# Minibinder designs against a Nonomuraea glycinis MgtE protein

The target is the magnesium transporter MgtE intracellular domain-containing protein from Nonomuraea glycinis.

Target sequence: MLLAHRRDLSPEIRDALADDPDAKVVKSIAPHPGLSEAQLRAMVTRHGARVLAKVAVNPDATAQLLQDLALHRPPVQTRRCRSA

Starting binder: SEEEERREKERKLMRILLSILINLYEMIKNGEASDSDRSYFYQQLLVYFALLIRQGMSEDEAMDTILRRIGMDDPEIRKEVIEYIEEEA

Co-folded model of the target and the binder:
């Protein structure tokens, strides 16, 4: 059981997990209520499509936010991402 | 009514995504898709799948719906899509 699954997480722990460099950690926290729009955008910008899919089921994610993130065409990867 | 407005906006987003997915599928099938087009296709698939789940579908129902609505008739592309969603979603 991951800490990110607890709905009673403190905002400080939630925010730290949302900023984690590990996509698996961010994927786990992305559906958690209470994350700001700026946090959701930053998580998706950093980690890409699989975090976006988890943001899409977040109860606080608005349709406008999802439209913005889903329809944005990702730039050409710099070095580490293999999807074009 | 906030809930109703949210659902309506989600349905509008899903219609836009489906149009994009259909066009990208045809480009992939015809060998006209760039690497960027393929990446975008798979990104939109994951979002569409998640939205179907949010509308109340099971994962099996959502997968069937995606394959049907896109008209995904190429067996190699179907296999890749199924494997991708099962791995990433």
């Amino acid at each position: 059981m991951l800490l990110a699954h607890r709905r009673d997480l403190s905002p400080e722990i939630r925010d730290a997990l949302a900023d984690d460099p590990d996509a698996k950690v961010v994927k786990s926290i992305a559906p958690h209520p209470g994350l700001s729009e700026a946090q959701l955008r930053a998580m998706v910008t950093r980690h890409g499509a699989r975090v976006l899919a988890k943001v899409a089921v977040n109860p606080d994610a608005t349709a406008q936010l999802l439209q913005d993130l889903a329809l944005h065409r990702p730039p050409v990867q710099t070095r580490r991402c293999r999807s074009a | 009514s906030e809930e109703e407005e949210r659902r309506e906006k989600e349905r509008k987003l899903m219609r836009i995504l489906l149009s994009i997915l259909i066009n990208l599928y045809e480009m992939i099938k015809n060998g006209e898709a760039s690497d960027s087009d393929r990446s975008y296709f798979y990104q939109q698939l994951l979002v569409y799948f998640a939205l179907l789940i949010r509308q109340g579908m099971s994962e099996d129902e959502a997968m069937d719906t995606i394959l049907r609505r896109i008209g995904m008739d190429d067996p190699e592309i179907r296999k890749e899509v199924i494997e991708y969603i099962e791995e990433e979603a």

All structures and binding effects described here are computed predictions, not measurements.

## Design 1: S36Q and L46Y

Both mutations fall in binder helix 2, where S36 grazes target R73 and L46 rests against target A49. Together they are predicted to weaken binding, so the starting binder remains the current lead. The variant has no reliably modelled placement on the target. Larger side chains may crowd the interface, but neither mutation can be singled out.

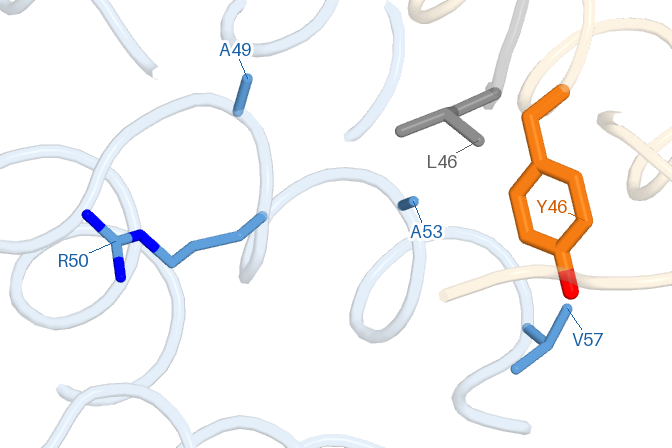
L46Y near target A49, R50, A53 and V57, with the old side chain in gray, the new one in orange and target residues in blue. Dashes in these pictures mark polar contacts in a single prediction; only those that persist from model to model count as bonds in the text.

## Design 2: L13K

L13, in binder helix 1, lies against target L66 and Q67. With L13K in place, the binder is expected to underperform the current lead, and the mutation is dropped. The complex cannot be modelled with confidence. A plausible reason is that a charged lysine makes a poor partner for the target's leucine.

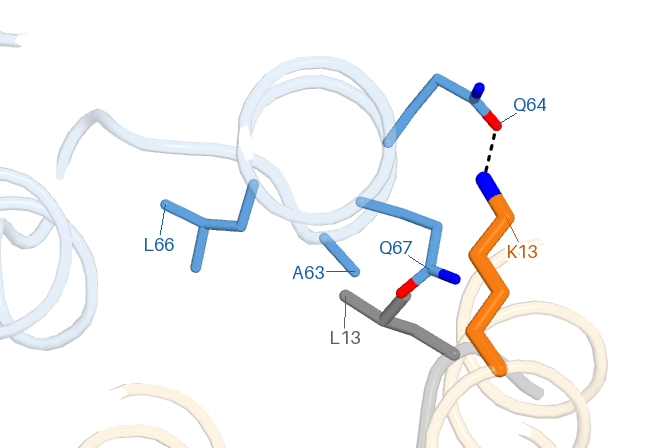
L13K with target A63, Q64, L66 and Q67.

## Design 3: D37E

D37, in binder helix 2, forms a salt bridge with target R73. The predicted call on D37E is worse, so aspartate stays. No dependable binding arrangement emerges. Since glutamate keeps the charge, its extra length and flexibility may be what fits poorly.

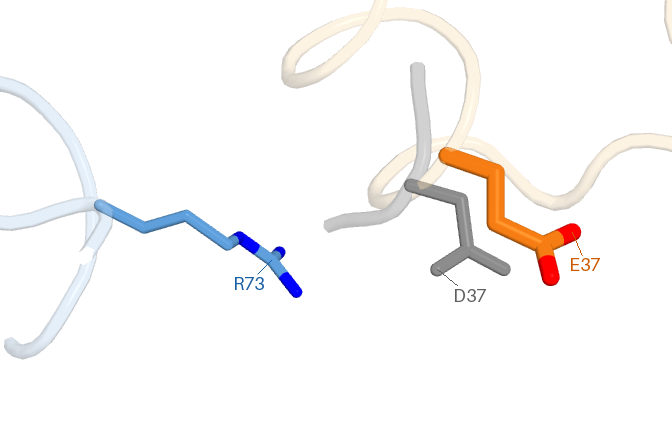
D37E with target R73.

## Design 4: Q44I

Q44, in binder helix 2, contacts target A70 and hydrogen-bonds to its backbone. Compared with the current lead, the binder carrying Q44I shows a predicted gain in affinity and takes over as lead. Isoleucine gives up the hydrogen bond but stays against A70. Nonpolar contact with this alanine seems to be worth more than the glutamine's bond.

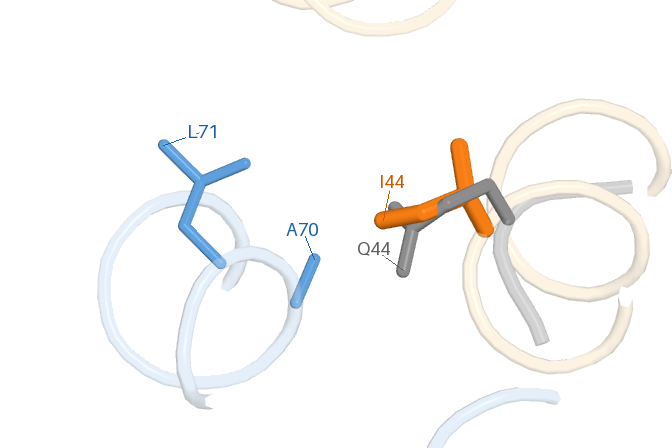
Q44I with target A70 and L71.

## Design 5: S39G

S39, in binder helix 2, has no consistent contact with the target. Predicted binding is essentially unaffected by S39G, and the mutation is not kept. Glycine brushes target P74, and binder D35 gains a salt bridge with target R82, to no evident benefit. The serine side chain probably contributes little.

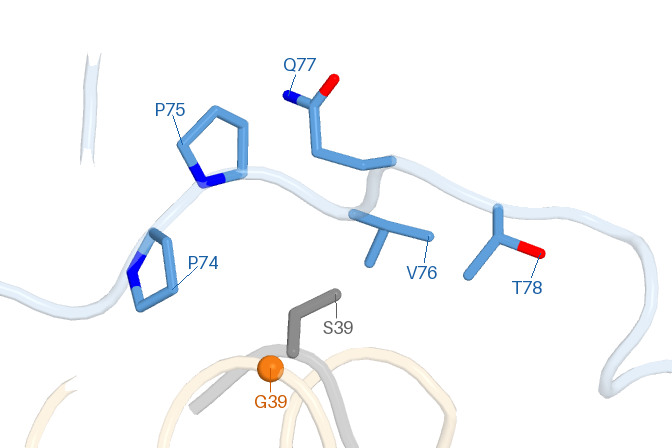
S39G with target P74, P75, V76, Q77 and T78.

## Design 6: I20H

I20, in binder helix 1, only just reaches target L71. I20H is predicted to strengthen binding and joins Q44I in the current lead. The histidine settles against L71, as do binder L17 and I44, the latter leaving target A70. Binder Q43 gains a hydrogen bond to the backbone of target L69, while binder R54 loses its bond to target N58. Fuller enclosure of the nonpolar L71 is a likely source of the gain.

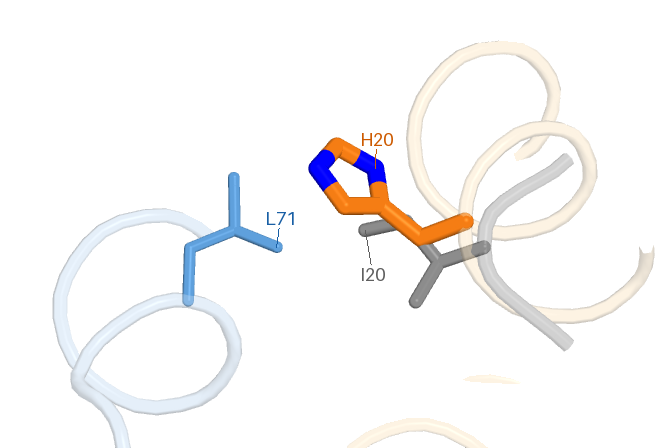
I20H with target L71.

## Design 7: Y40L

Y40, in binder helix 2, lies along target L71, R73 and P74 and hydrogen-bonds to the L71 backbone. With Y40L in place, the binder appears in the prediction to roughly match the current lead, which keeps its tyrosine. Leucine touches the same residues without the hydrogen bond, suggesting that neither the ring nor its hydroxyl is essential.

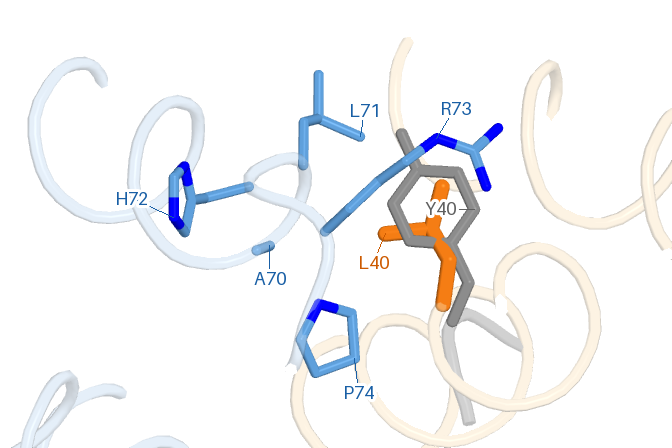
Y40L with target A70, L71, H72, R73 and P74.

## Design 8: L46N

Binder L46 now covers target A49 and A53. For L46N the computed call is worse, and leucine is retained. Asparagine reaches only A53. Elsewhere, binder L13 parts from target L66 and binder Q43 from target P74, although binder R54 recovers its bond to target N58. A polar amide is probably a poor cover for alanine methyl groups.

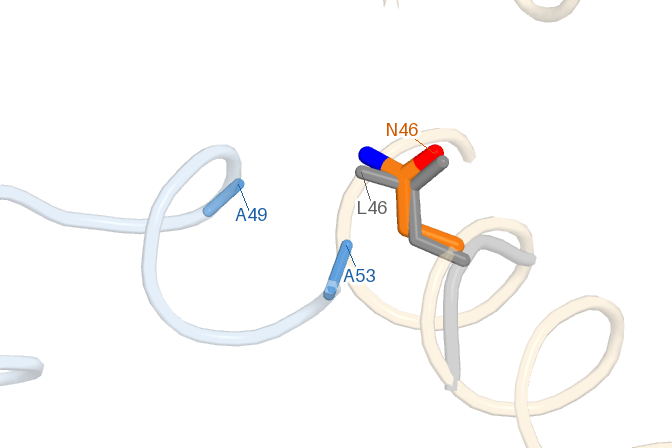
L46N with target A49 and A53.

## Design 9: L17K and Q43E

L17, in binder helix 1, leans on target L71. Q43, in binder helix 2, touches target A49, L52 and P74 and hydrogen-bonds to the backbone of L69, A70 and H72. Relative to the current lead, the binder carrying both mutations shows a large predicted loss of affinity and is set aside.

The modelling yields no trustworthy complex. Lysine brings charge to a nonpolar contact, and glutamate, unlike glutamine, cannot donate hydrogen bonds to backbone carbonyls. Either or both could be responsible.

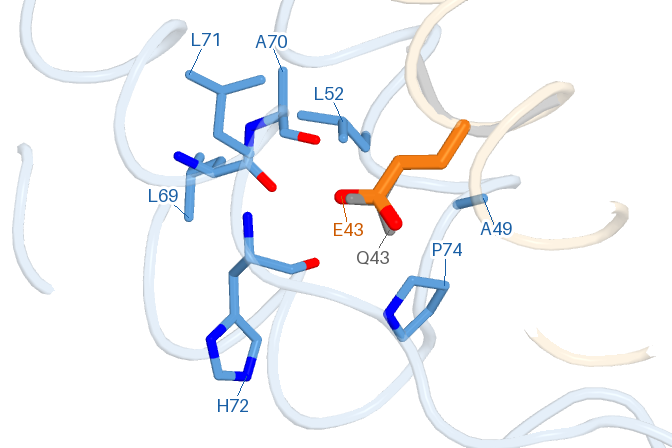
Q43E with target A49, L52, L69, A70, H72 and P74, the variant laid onto the earlier design's pose.

## Design 10: S36D and R54H

In binder helix 2, S36 now hydrogen-bonds to target R73, and R54 to the backbone of target A56 and A61. Predicted binding suffers with S36D and R54H, and neither is carried forward.

The aspartate makes only glancing contact with R73 despite its complementary charge. The histidine rests on target V57 without the backbone bonds, perhaps because it lacks arginine's reach. Binder L51 gains contact with target A56, and binder Q43 loses target P74. The lost hydrogen bonds could explain the result, but the mutations share the blame in unknown proportion.

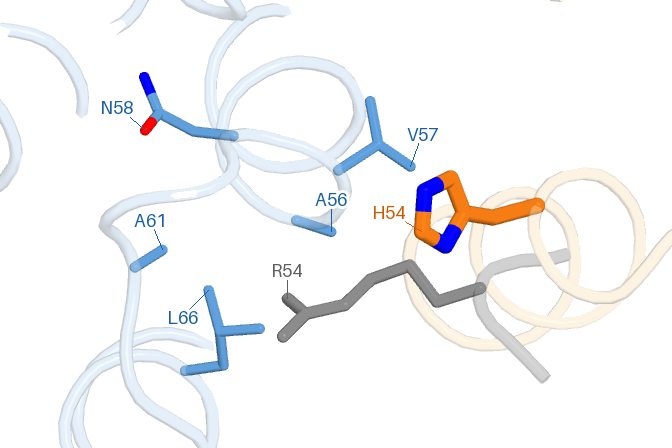
R54H with target A56, V57, N58, A61 and L66.

## Design 11: I44K

Binder I44 sits against target L71 in the current lead. I44K is predicted to strengthen binding, and this design becomes the lead.

Lysine hydrogen-bonds to the backbone of target A70, and the binder shifts position. In helix 1, K9 meets target A63, E10 meets target L66, and L13 trades target A63 for L71, while L17 and H20 come away from L71. Glutamine made a similar bond yet fared worse than isoleucine, so the gain may owe more to the new seating than to the bond.

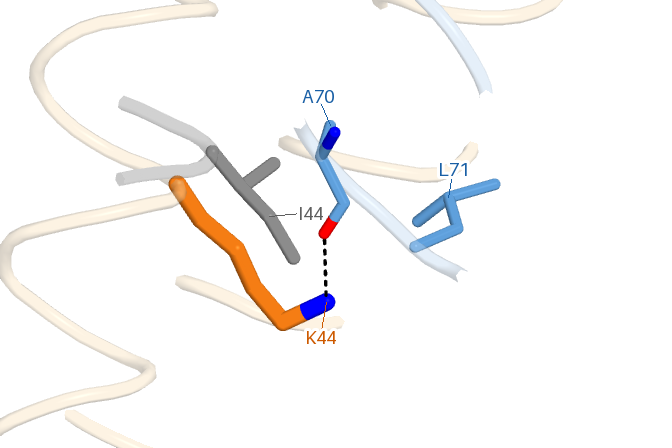
I44K with target A70 and L71.

## Design 12: L46I

In the shifted arrangement, binder L46 spans target A49, L52 and A53. With L46I in place, the binder is expected to fall short of the current lead, so leucine stays. Isoleucine keeps L52 and A53 but misses A49. Binder E10, V47 and R54 also lose touch with target L66, L69 and V57, respectively. The two isomers are similarly hydrophobic, which points to leucine's shape as the advantage.

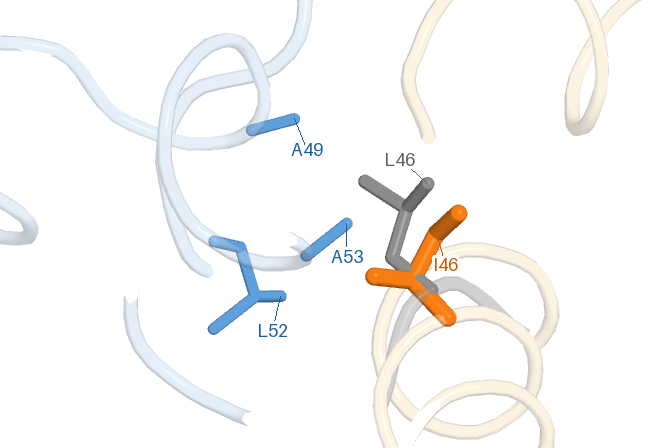
L46I with target A49, L52 and A53.

## Design 13: Y40L and E88M

Binder Y40 now rests on target P75, and E88, in binder helix 4, makes a backbone hydrogen bond to target K27. The predicted call on the pair is better, and both enter the current lead.

L40 skims target R73, while M88 exchanges the K27 bond for contact with target A49 and R50. Binder Y84 also meets target T78 and hydrogen-bonds to its backbone. Methionine's flexible, nonpolar chain may suit A49 and the hydrocarbon stem of R50. Y40L alone was neutral, which hints at E88M as the cause, but that was on a different lead and E88M is never tested alone.

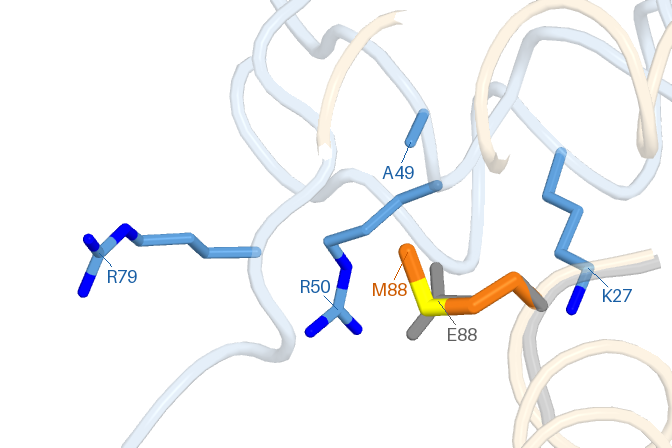
E88M with target K27, A49, R50 and R79.

## Design 14: K9E and K44I

K9, in binder helix 1, contacts target A63, and binder K44 hydrogen-bonds to the backbone of target A70. Compared with the current lead, the binder carrying K9E and K44I shows a predicted gain in affinity, and both are kept.

E9 has little contact with A63, while I44 covers both A70 and L71. Binder L17 and H20 return to L71, and L13 moves from L71 back to A63. Binder E10 leaves target L66, and V47 leaves target L69. The restored cluster around L71 may help, but the reverse mutation, I44K, was also favorable. The difference could lie in K9E or in the presence of L40 and M88.

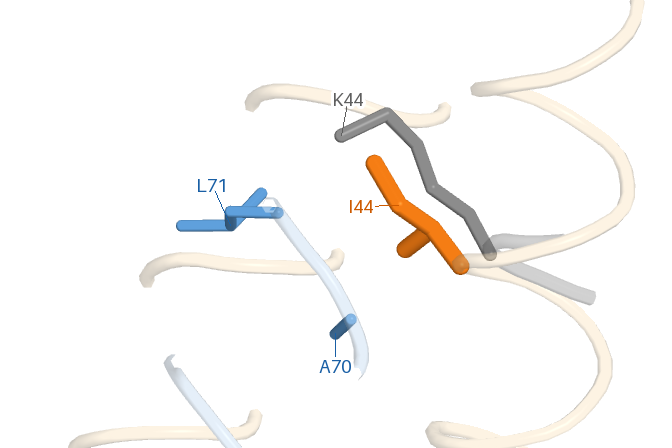
K44I with target A70 and L71.

## Design 15: L13S and S36W

Binder L13 lies across target A63, L66 and Q67, and binder S36 hydrogen-bonds to target R73. Predicted binding suffers heavily with L13S and S36W, and the current lead stands.

Serine keeps A63 and hydrogen-bonds to Q67 but loses L66. Tryptophan lies on target P74 and P75 instead of bonding to R73, and the binder's D37 salt bridge and L40 contact with R73 both disappear. In helix 1, E10 reaches target A63, I16 and L17 reach Q67, and L17 leaves A70. Uncovering L66 and releasing R73 are both plausible costs, and this design cannot separate them.

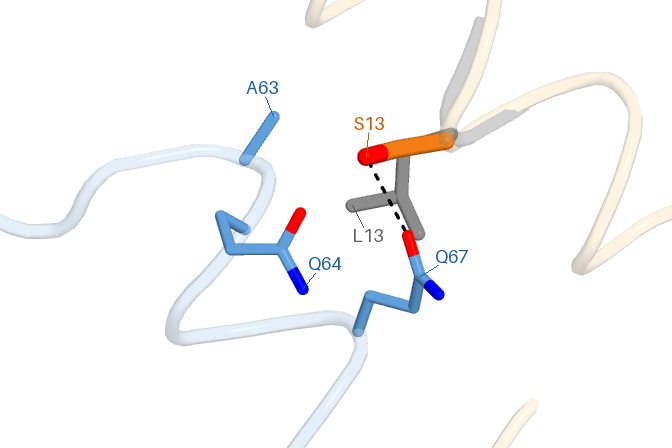
L13S with target A63, Q64 and Q67, the old binder laid onto the new pose.

## Design 16: Q43N and L46I

Binder Q43 touches target L52 and A70 and hydrogen-bonds to the backbone of L69, A70 and H72. Binder L46 covers target A49, L52 and A53. Together, Q43N and L46I are predicted to weaken binding sharply, and neither is adopted.

N43 keeps only the L52 contact, and I46 only A53. Binder L17, L51 and I53 also separate from target A70, L66 and V57, respectively. L46I alone was less damaging on an earlier lead, so Q43N probably adds to the loss, its amide being too short to reach the backbone.

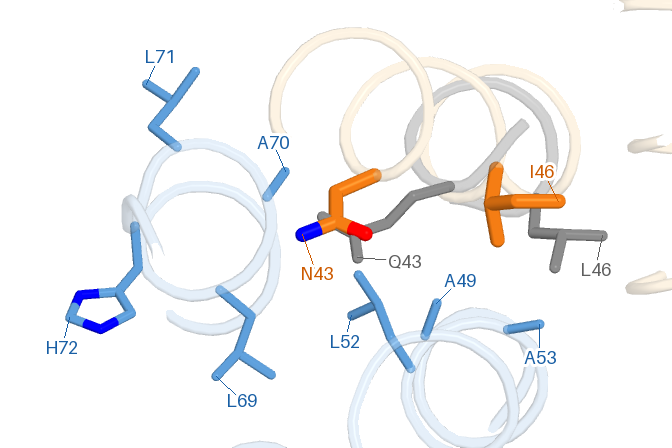
Q43N and L46I with target A49, L52, A53, L69, A70, L71 and H72.

## The best design

Design 14 is the best overall, differing from the start by K9E, I20H, Y40L, Q44I and E88M. Its interface is modelled with confidence, and it is predicted to bind far better than the starting binder.

Final binder: SEEEERREEERKLMRILLSHLINLYEMIKNGEASDSDRSLFYQILLVYFALLIRQGMSEDEAMDTILRRIGMDDPEIRKEVIEYIEEMA

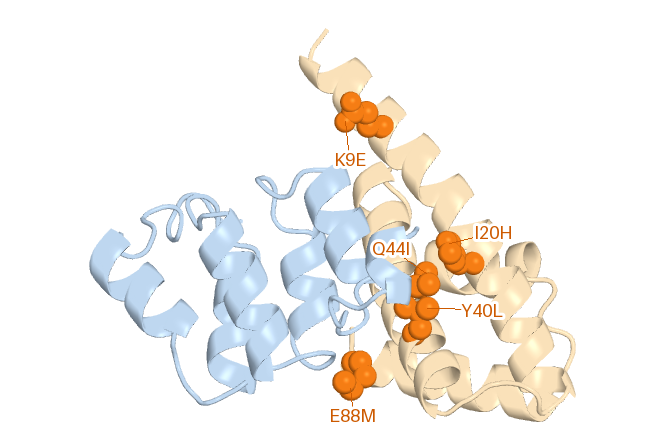
The whole final complex, with the target in pale blue, the binder in pale orange and side chains that differ from the start as orange spheres.

## What this target wants

The predictions favor a largely nonpolar binder face with precisely placed polar groups. Binder L13 covers target A63, L66 and Q67, while L17, H20, L40 and I44 surround target L71. Position 46 prefers leucine over target A49, L52 and A53, and M88 adds contact with A49 and R50. Binder V47, A50, L51 and I53 complete the face but are never varied.

The favored polar groups are binder Q43, reaching the backbone of target L69, A70 and H72; R54, reaching that of A56, N58 and A61; and the short S36 and D37 at target R73. Evidence for S36, Q43 and R54, as for L17, comes only from paired mutations.

There is latitude at binder positions 39 and 40, and 44 accepts isoleucine or lysine depending on context. The predictions argue against lysine at 13, asparagine or isoleucine at 46 and glutamate at 37, and, less directly, against charge at 17 or 43, a shorter side chain at 43 or 54, and bulk at 36. Even conservative substitutions can lower predicted affinity here, so length and branching deserve as much care as charge.